Engineer: The target is a nonstructural protein from unclassified Microviridae, possibly a single domain of it: MMMQIFAVRDSAVEGFMQPFFSFSRAAAVRSLTEAVNDPKHEFFKHASYYALYHLGAFDDANGTIIPLQSGLPEPIISCSDLLNKA

The starting nanobody, numbered sequentially along its chain, is: QVQLQESGGGLVQAGGSLRLSCAASGRTADNFNMGWFRQAPGKEREFVAAIIGGVGSTNYADSVKGRFTISRDNAKNTVYLQMNSLKPEDTAVYYCAAADIFGRSPTYDYWGQGTQVTVSS

In silico complex, binder last:
């Protein structure tokens, strides 16, 4: 099975937070939206610092990490664009 | 933020089965790496089983492989631990724990209060 790899980038520290797996970009954005719209979460308080990136894929059948065609993380959406989209 | 509540513990004879439940409230459980831990009196807390947020891959301690199964029901926002072929050595307080997939470290920061499992010989 192909598992997509995502991470949130924190521009205030110029780095990526820990990666996580999801089945699709849509599923990853849905999960991120929950965190962004939680008033106690850092993503709610400082949404403009955080953006979601697609890093590649993992094939669990053979243990292969598959990079994006560009070899670079691909930006998907800023957390500021997810505010008020409950 | 997520709140966790375990249930399903009790007294069972060796060789028996129990199913523990961890009900999550707040954010959806698949936004967290969820784990079961246990602590026997006088011992350190030990890892039992985990299910990763999102895709739901699982991992088990060697001592429970083949006997315990972790699962997640997203519709009920609940994580389960099916415990079969129970041994007296499985006697402990069992804790459900969660690590935010959007956290800054891979640590379990959210814990339930625990449920007692006692396996009689």
């Amino acid at each position: 099975m192909m598992m997509q790899i995502f991470a949130v980038r924190d521009s205030a520290v110029e780095g990526f937070m820990q990666p996580f797996f999801s089945f699709s970009r849509a599923a990853a954005v849905r999960s991120l939206t929950e965190a962004v719209n939680d008033p106690k979460h850092e993503f709610f308080k400082h949404a403009s610092y955080y953006a979601l990136y697609h890093l590649g894929a993992f094939d669990d059948a053979n243990g292969t990490i598959i990079p994006l065609q560009s070899g670079l993380p691909e930006p998907i959406i800023s957390c500021s664009d997810l505010l008020n989209k409950a | 933020q997520v709140q966790l509540q375990e249930s399903g513990g009790g007294l069972v004879q060796a060789g028996g089965s129990l199913r523990l439940s961890c009900a999550a409230s707040g954010r959806t459980a698949d936004n967290f790496n969820m784990g079961w831990f246990r602590q026997a009196p006088g011992k350190e807390r030990e890892f039992v089983a985990a299910i990763i947020g999102g895709v739901g891959s699982t991992n088990y301690a060697d001592s429970v492989k083949g006997r315990f199964t972790i699962s997640r029901d997203n519709a009920k926002n609940t994580v389960y631990l099916q415990m079969n072929s129970l041994k007296p050595e499985d006697t402990a307080v069992y804790y459900c724990a969660a690590a935010d997939i959007f956290g800054r470290s891979p640590t379990y920061d959210y814990w339930g209060q625990g449920t007692q499992v006692t396996v009689s010989s």

Analyst: All structures and binding effects here are a model's predictions, and nothing has been measured.

Engineer: What does R27Y+G103N+R104I do?

Analyst: Predicted binding is much weaker, with no reliable pose. In the starting binder, CDR1's R27 rests on target A35. In CDR3, G103 makes a backbone hydrogen bond with target Q18, while R104 forms salt bridges with target D10 and E42 and hydrogen-bonds to Y50. Isoleucine can do none of R104's polar work, a plausible cause, though the mutations aren't separated.

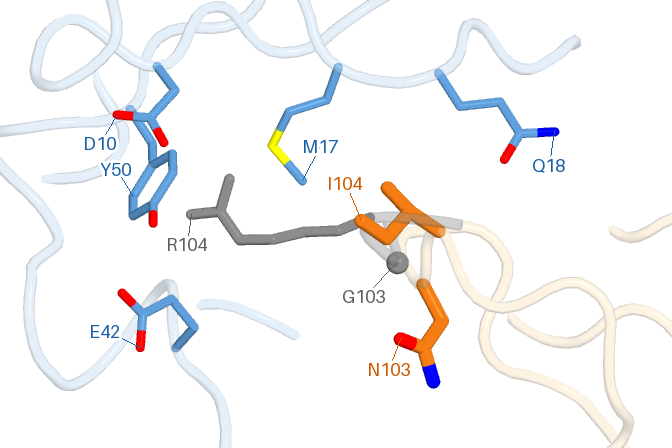
R104I and G103N near target D10, Q18, E42 and Y50, with old side chains gray, new ones orange and target residues blue. Only one of the repeated predictions is pictured each time, with dashes for its possible hydrogen bonds; the text counts only contacts that most of the models share.

Engineer: And A99K, in CDR3?

Analyst: Predicted affinity increases, so this becomes the working design. The alanine has no steady contact, whereas the longer lysine hydrogen-bonds to target Q18. Binder D100 and G103 lose their backbone bonds to Q18, so the gain seems to come from a favorable exchange of partners.

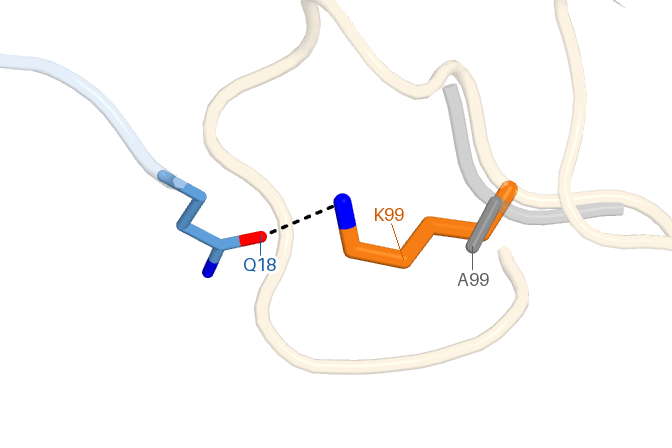
A99K beside target Q18.

Engineer: How about T28Y+V55Q+K99N?

Analyst: It comes out far behind in the prediction and has no dependable placement. Binder T28 hydrogen-bonds to target E34, V55 in CDR2 packs against target M3, F21, S22 and F23, and K99 reaches Q18. Glutamine brings a polar group to a largely hydrophobic patch, tyrosine is much bulkier than threonine, and asparagine is shorter than lysine. Any could contribute.

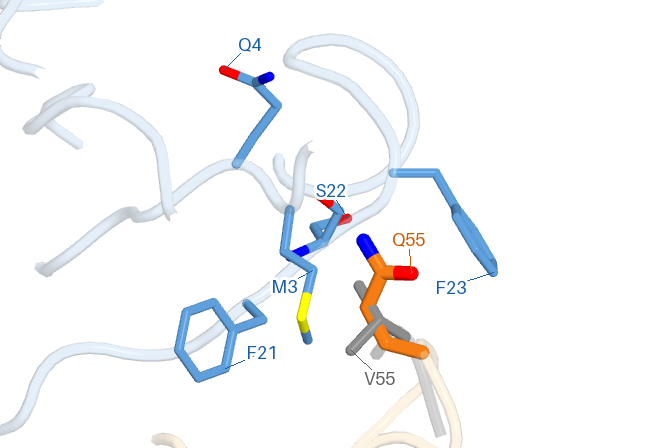
V55Q near target M3, F21, S22 and F23.

Engineer: What about G54Y, in CDR2?

Analyst: It is predicted to impair binding severely. The glycine only grazes target F21, and with tyrosine the model finds no convincing complex. The large, rigid ring may not fit the available space.

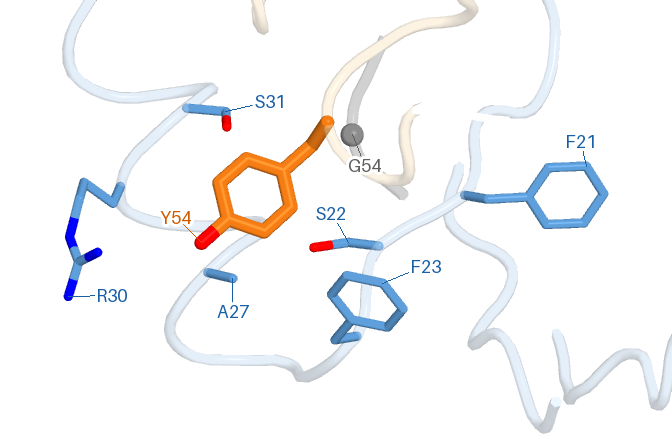
G54Y near target F21, S22, A27 and S31.

Engineer: Where does R27P+K99S+F102Y land?

Analyst: Far behind in the prediction, with the pose uncertain. In the working design, R27 lies against target E34, A35 and D38, and CDR3's F102 nestles among target V8, F20, S31, L32, A35 and F43. Tyrosine would push a hydroxyl into that mostly nonpolar pocket. Proline also constrains CDR1 and serine probably cannot reach target Q18, so the cause stays open.

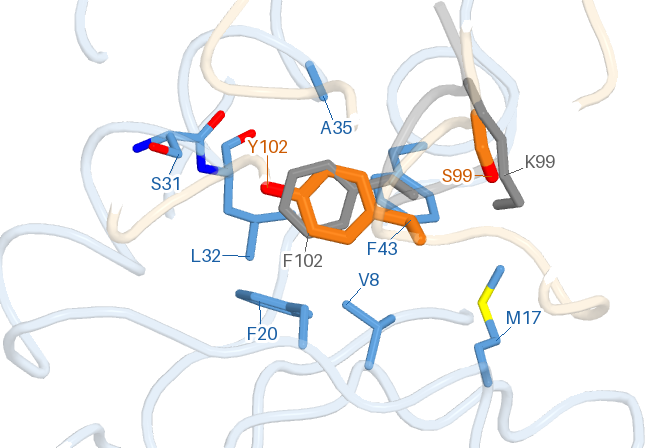
F102Y and K99S with target V8, F20, L32 and F43.

Engineer: What happens with D100T?

Analyst: Predicted affinity decreases sharply, and no trustworthy pose remains. Binder D100 hydrogen-bonds to target H41. Threonine can also form hydrogen bonds, but it is shorter, branched and uncharged, which suggests that the carboxylate's reach or charge matters.

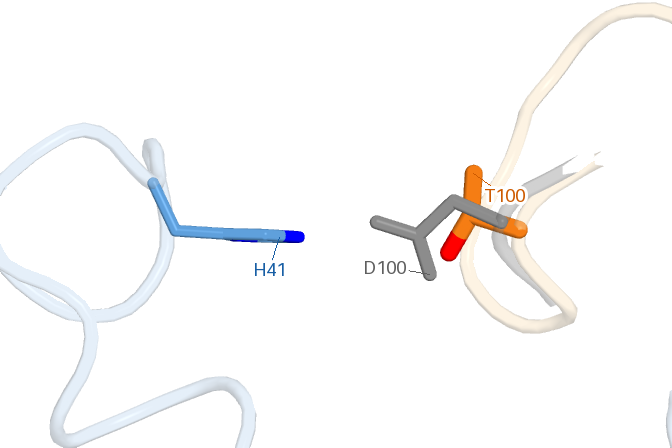
D100T beside target H41.

Engineer: And N31G+G54L+G103S?

Analyst: Predicted binding is stronger, and this is the new working design. Where glycine skimmed target F21, L54 packs against target F20, S22 and S31. Binder position 31 goes from packing on target S31 to brushing it, and position 103 shifts its faint contact from target M17 to Q18.

Elsewhere, binder D30 gains a salt bridge with target R30, binder Q1 gains a hydrogen bond to target K40, and R27 leaves target D38. Leucine may fill space that tyrosine fits poorly, but this mutant alone can't assign credit.

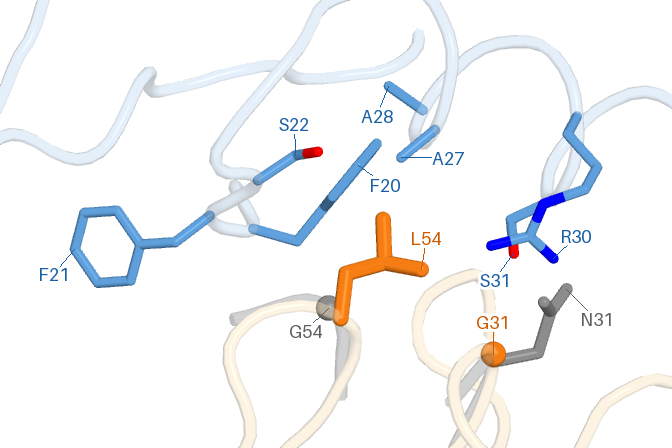
G54L and N31G near target F20, S22, R30 and S31.

Engineer: What does V55P+D100E+S103R give?

Analyst: Much weaker predicted binding, without a credible pose. Proline restricts the backbone where V55 covers the target's F21 and F23 patch, glutamate lengthens the side chain that meets target H41, and arginine adds bulk where serine just brushes target Q18. Their effects can't be told apart.

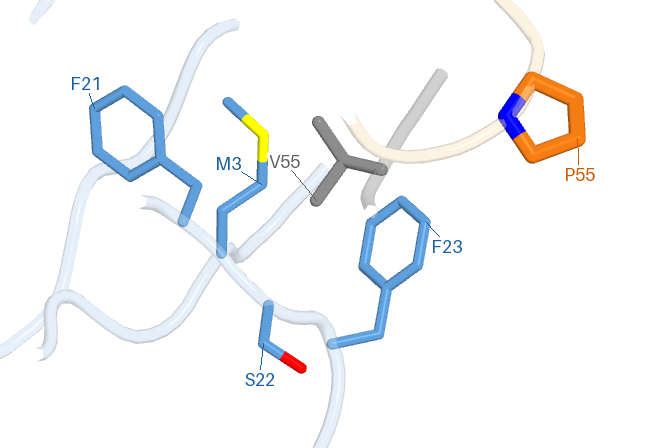
V55P, laid onto the earlier design's pose, near target M3, F21, S22 and F23.

Engineer: And V55I?

Analyst: Predicted affinity is essentially unchanged, so valine stays. Isoleucine touches the same target residues, M3, F21, S22 and F23. The patch seems to accept either branched hydrophobic side chain, with no reward for the extra carbon.

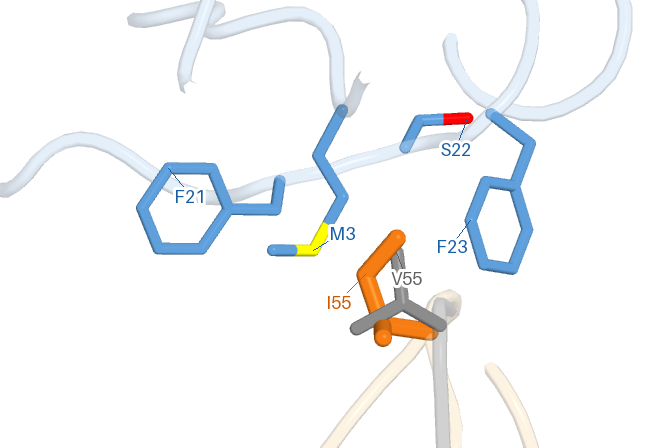
V55I against target M3, F21, S22 and F23.

Engineer: What about S105L, in CDR3?

Analyst: It comes out about level in the prediction and isn't kept. Neither serine nor leucine makes steady contact with the target, so the added hydrophobic surface apparently finds no partner.

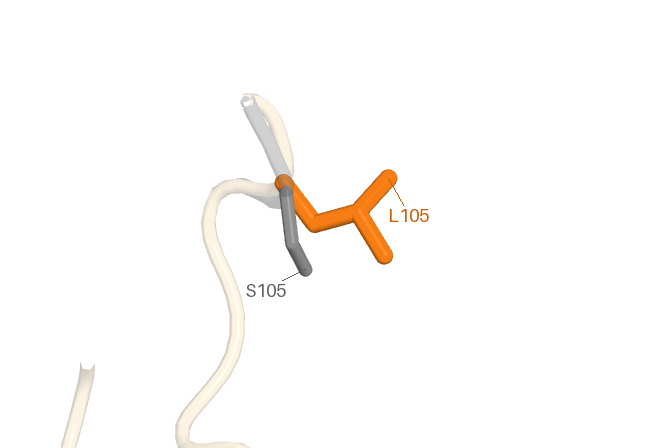
S105L, with no target residue close enough to draw.

Engineer: How does T28K+F102T+R104W fare?

Analyst: Predicted affinity decreases steeply, and the binder can't be placed reliably. The mutations replace T28, which hydrogen-bonds to target E34, the ring in the target's hydrophobic pocket, and R104, which here pairs with target D10 and leans on M17. Threonine would probably underfill the pocket, and tryptophan cannot form a salt bridge.

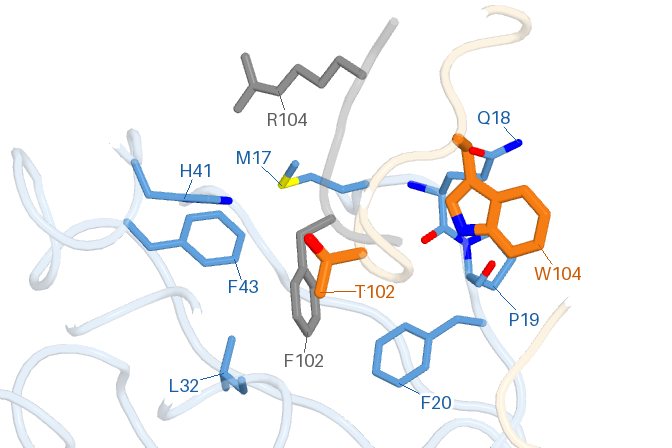
R104W and F102T, laid onto the earlier design's pose, near target M17, F20, L32 and F43.

Engineer: What does L54P do?

Analyst: It is predicted to impair binding greatly. Proline keeps the contact with target S22 but loses leucine's packing on F20 and S31, probably because its compact ring lacks the reach. A new salt bridge between binder R27 and target D38 doesn't compensate.

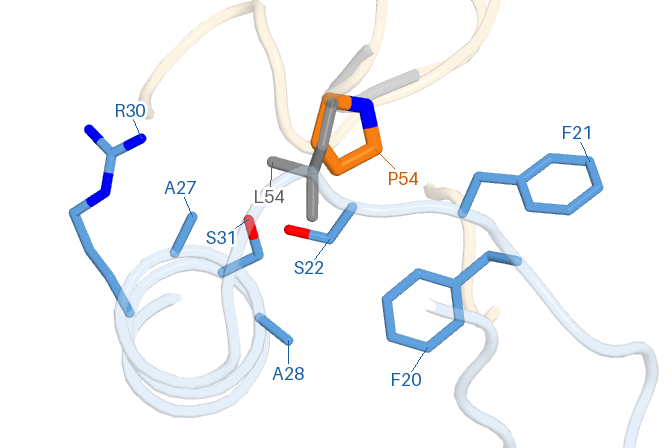
L54P near target F20, S22 and S31.

Engineer: And L54G, back to the starting residue?

Analyst: Predicted binding is far weaker. Leucine's packing on target F20, S22 and S31 gives way to glancing contact with F21 and S22. This reversal isolates position 54 and shows that the working design depends on its leucine, although it says nothing of what N31G and G103S add.

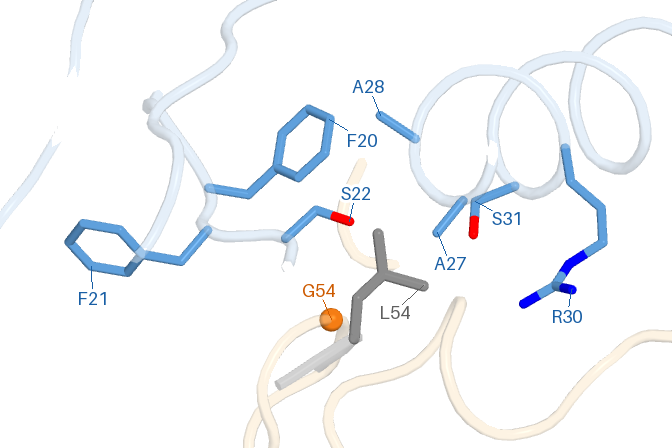
L54G near target F20, F21, S22 and S31.

Engineer: How about R27M+T28D+R104A?

Analyst: That falls far behind in the prediction, with no settled pose. Binder R27 packs on target E34 and A35, and T28 hydrogen-bonds to E34. Aspartate would face that glutamate with a like charge, while alanine at 104 removes the salt bridge to target D10. Losing both arginines also strips positive charge from near the target's acidic residues.

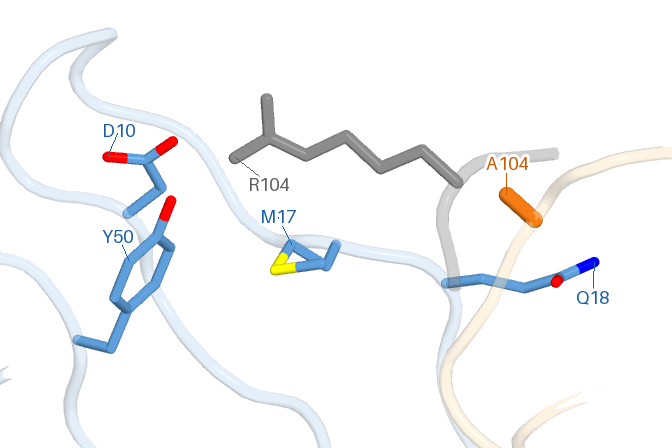
R104A, laid onto the earlier design's pose, near target D10, M17, Q18 and Y50.

Engineer: And F32Y, in CDR1?

Analyst: It is predicted to improve binding and joins the working design. Neither ring touches the target steadily. Binder Q1, in the framework, gains packing on target D38 and loses its hydrogen bond to K40, which hardly explains the gain. An indirect effect on loop shape is possible.

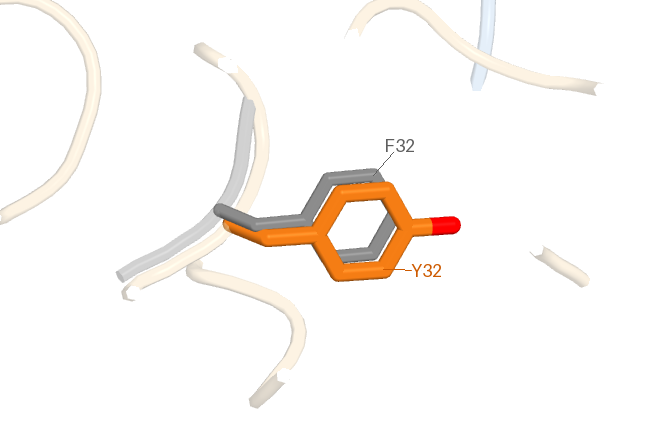
F32Y, with no target residue close enough to draw.

Engineer: What comes of L54I+F102Y+R104K?

Analyst: Predicted affinity decreases greatly, and the pose is unreliable, although each mutation is chemically conservative. Isoleucine branches earlier than the leucine lying on target F20, tyrosine adds a hydroxyl in the pocket by target V8 and L32, and lysine lacks the broad guanidinium that pairs with target D10 and E42. Shape may matter as much as chemical class, though no single mutation can be blamed.

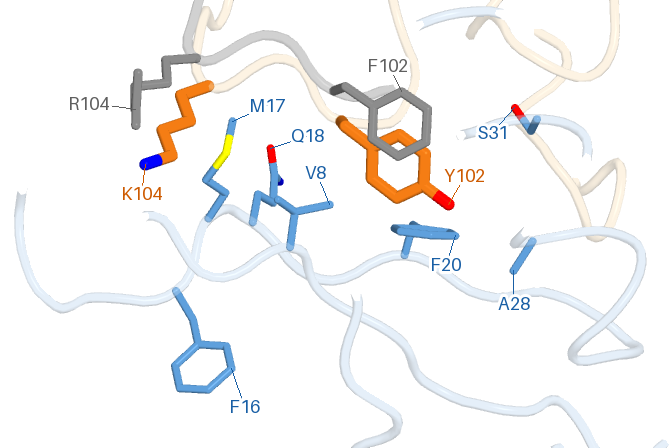
F102Y and R104K, laid onto the earlier design's pose, near target V8, M17, Q18 and F20.

Engineer: And R27M by itself?

Analyst: Predicted binding is much weaker, with no convincing pose. R27 only packs against target E34 and A35, which methionine might also manage, so the contacts don't explain the loss. Its positive charge near target E34 and D38 may matter. This also cautions against blaming position 104 in the earlier mutants that changed both arginines.

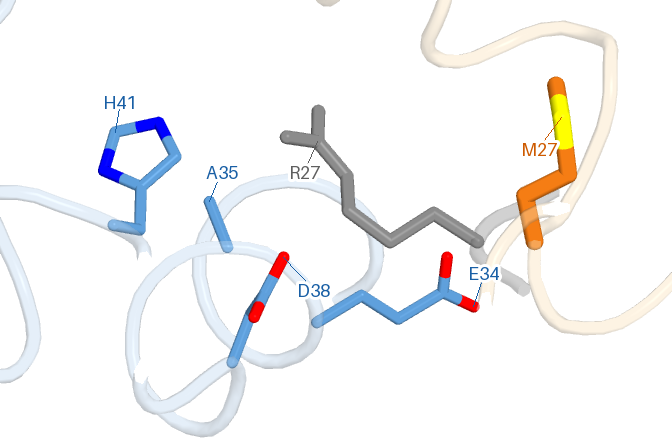
R27M near target E34, A35, D38 and H41.

Engineer: What about G31D+L54G+I101P?

Analyst: It comes out far behind in the prediction, and its placement is doubtful. L54G is already costly alone. In addition, aspartate introduces charge where glycine grazes target S31, and proline replaces CDR3's I101, which, like L54, packs on target F20.

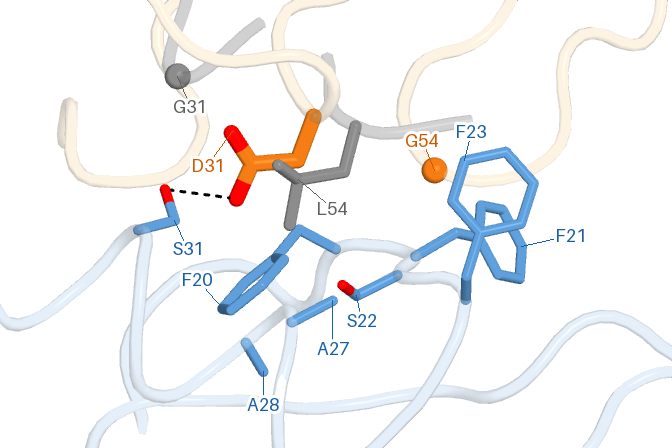
L54G and G31D near target F20, F21, S22 and S31.

Engineer: And L54S+V55Y+F102M?

Analyst: Predicted affinity decreases heavily, with no dependable pose. Serine is small and polar for leucine's place on target F20, tyrosine may crowd valine's patch at target F21 and F23, and methionine puts a flexible chain where a flat ring fills the pocket. All disturb hydrophobic packing in principle, but their shares are unknown.

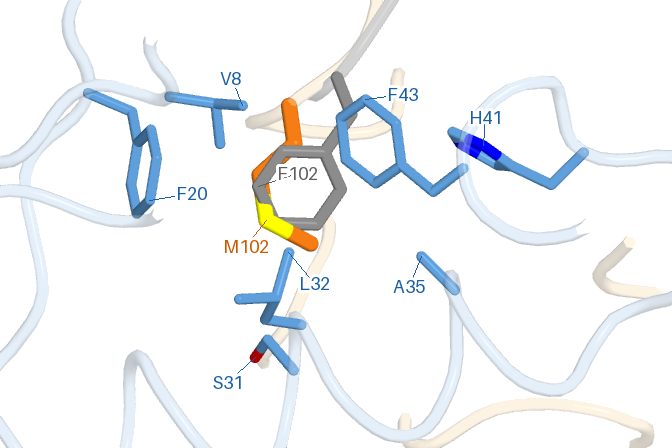
F102M among target V8, F20, L32, A35 and F43.

Engineer: Which design is best overall?

Analyst: The one carrying N31G+F32Y+G54L+A99K+G103S, with much stronger predicted binding than the start and a confidently modelled interface: QVQLQESGGGLVQAGGSLRLSCAASGRTADGYNMGWFRQAPGKEREFVAAIIGLVGSTNYADSVKGRFTISRDNAKNTVYLQMNSLKPEDTAVYYCAAKDIFSRSPTYDYWGQGTQVTVSS

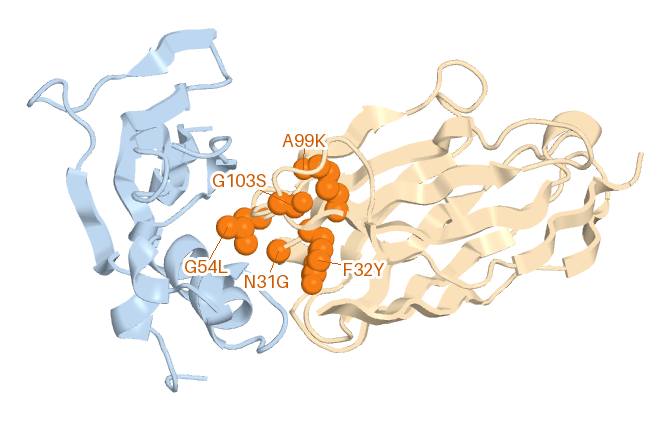
The final complex, with the target pale blue, the binder pale orange and side chains that differ from the start as orange spheres.

Engineer: So what does this target want from a binder?

Analyst: The predictions favor a hydrophobic center around target F20: leucine at binder position 54, valine or isoleucine at 55, isoleucine at 101 and phenylalanine in the pocket at 102. Around it they favor matched polar partners, with binder T28 at target E34, D30 at target R30, D100 at target H41, and R104 at target D10 and E42. They also favor R27, K99 and Y32, though the final contacts leave their value largely unexplained.

Single mutations argue against glycine, proline or tyrosine at 54, threonine at 100 and methionine at 27, while leucine at 105 adds nothing. The case for keeping T28, I101, F102 and R104 rests on contacts and combined mutations, so it is less certain, and D30 is supported only by its modelled salt bridge.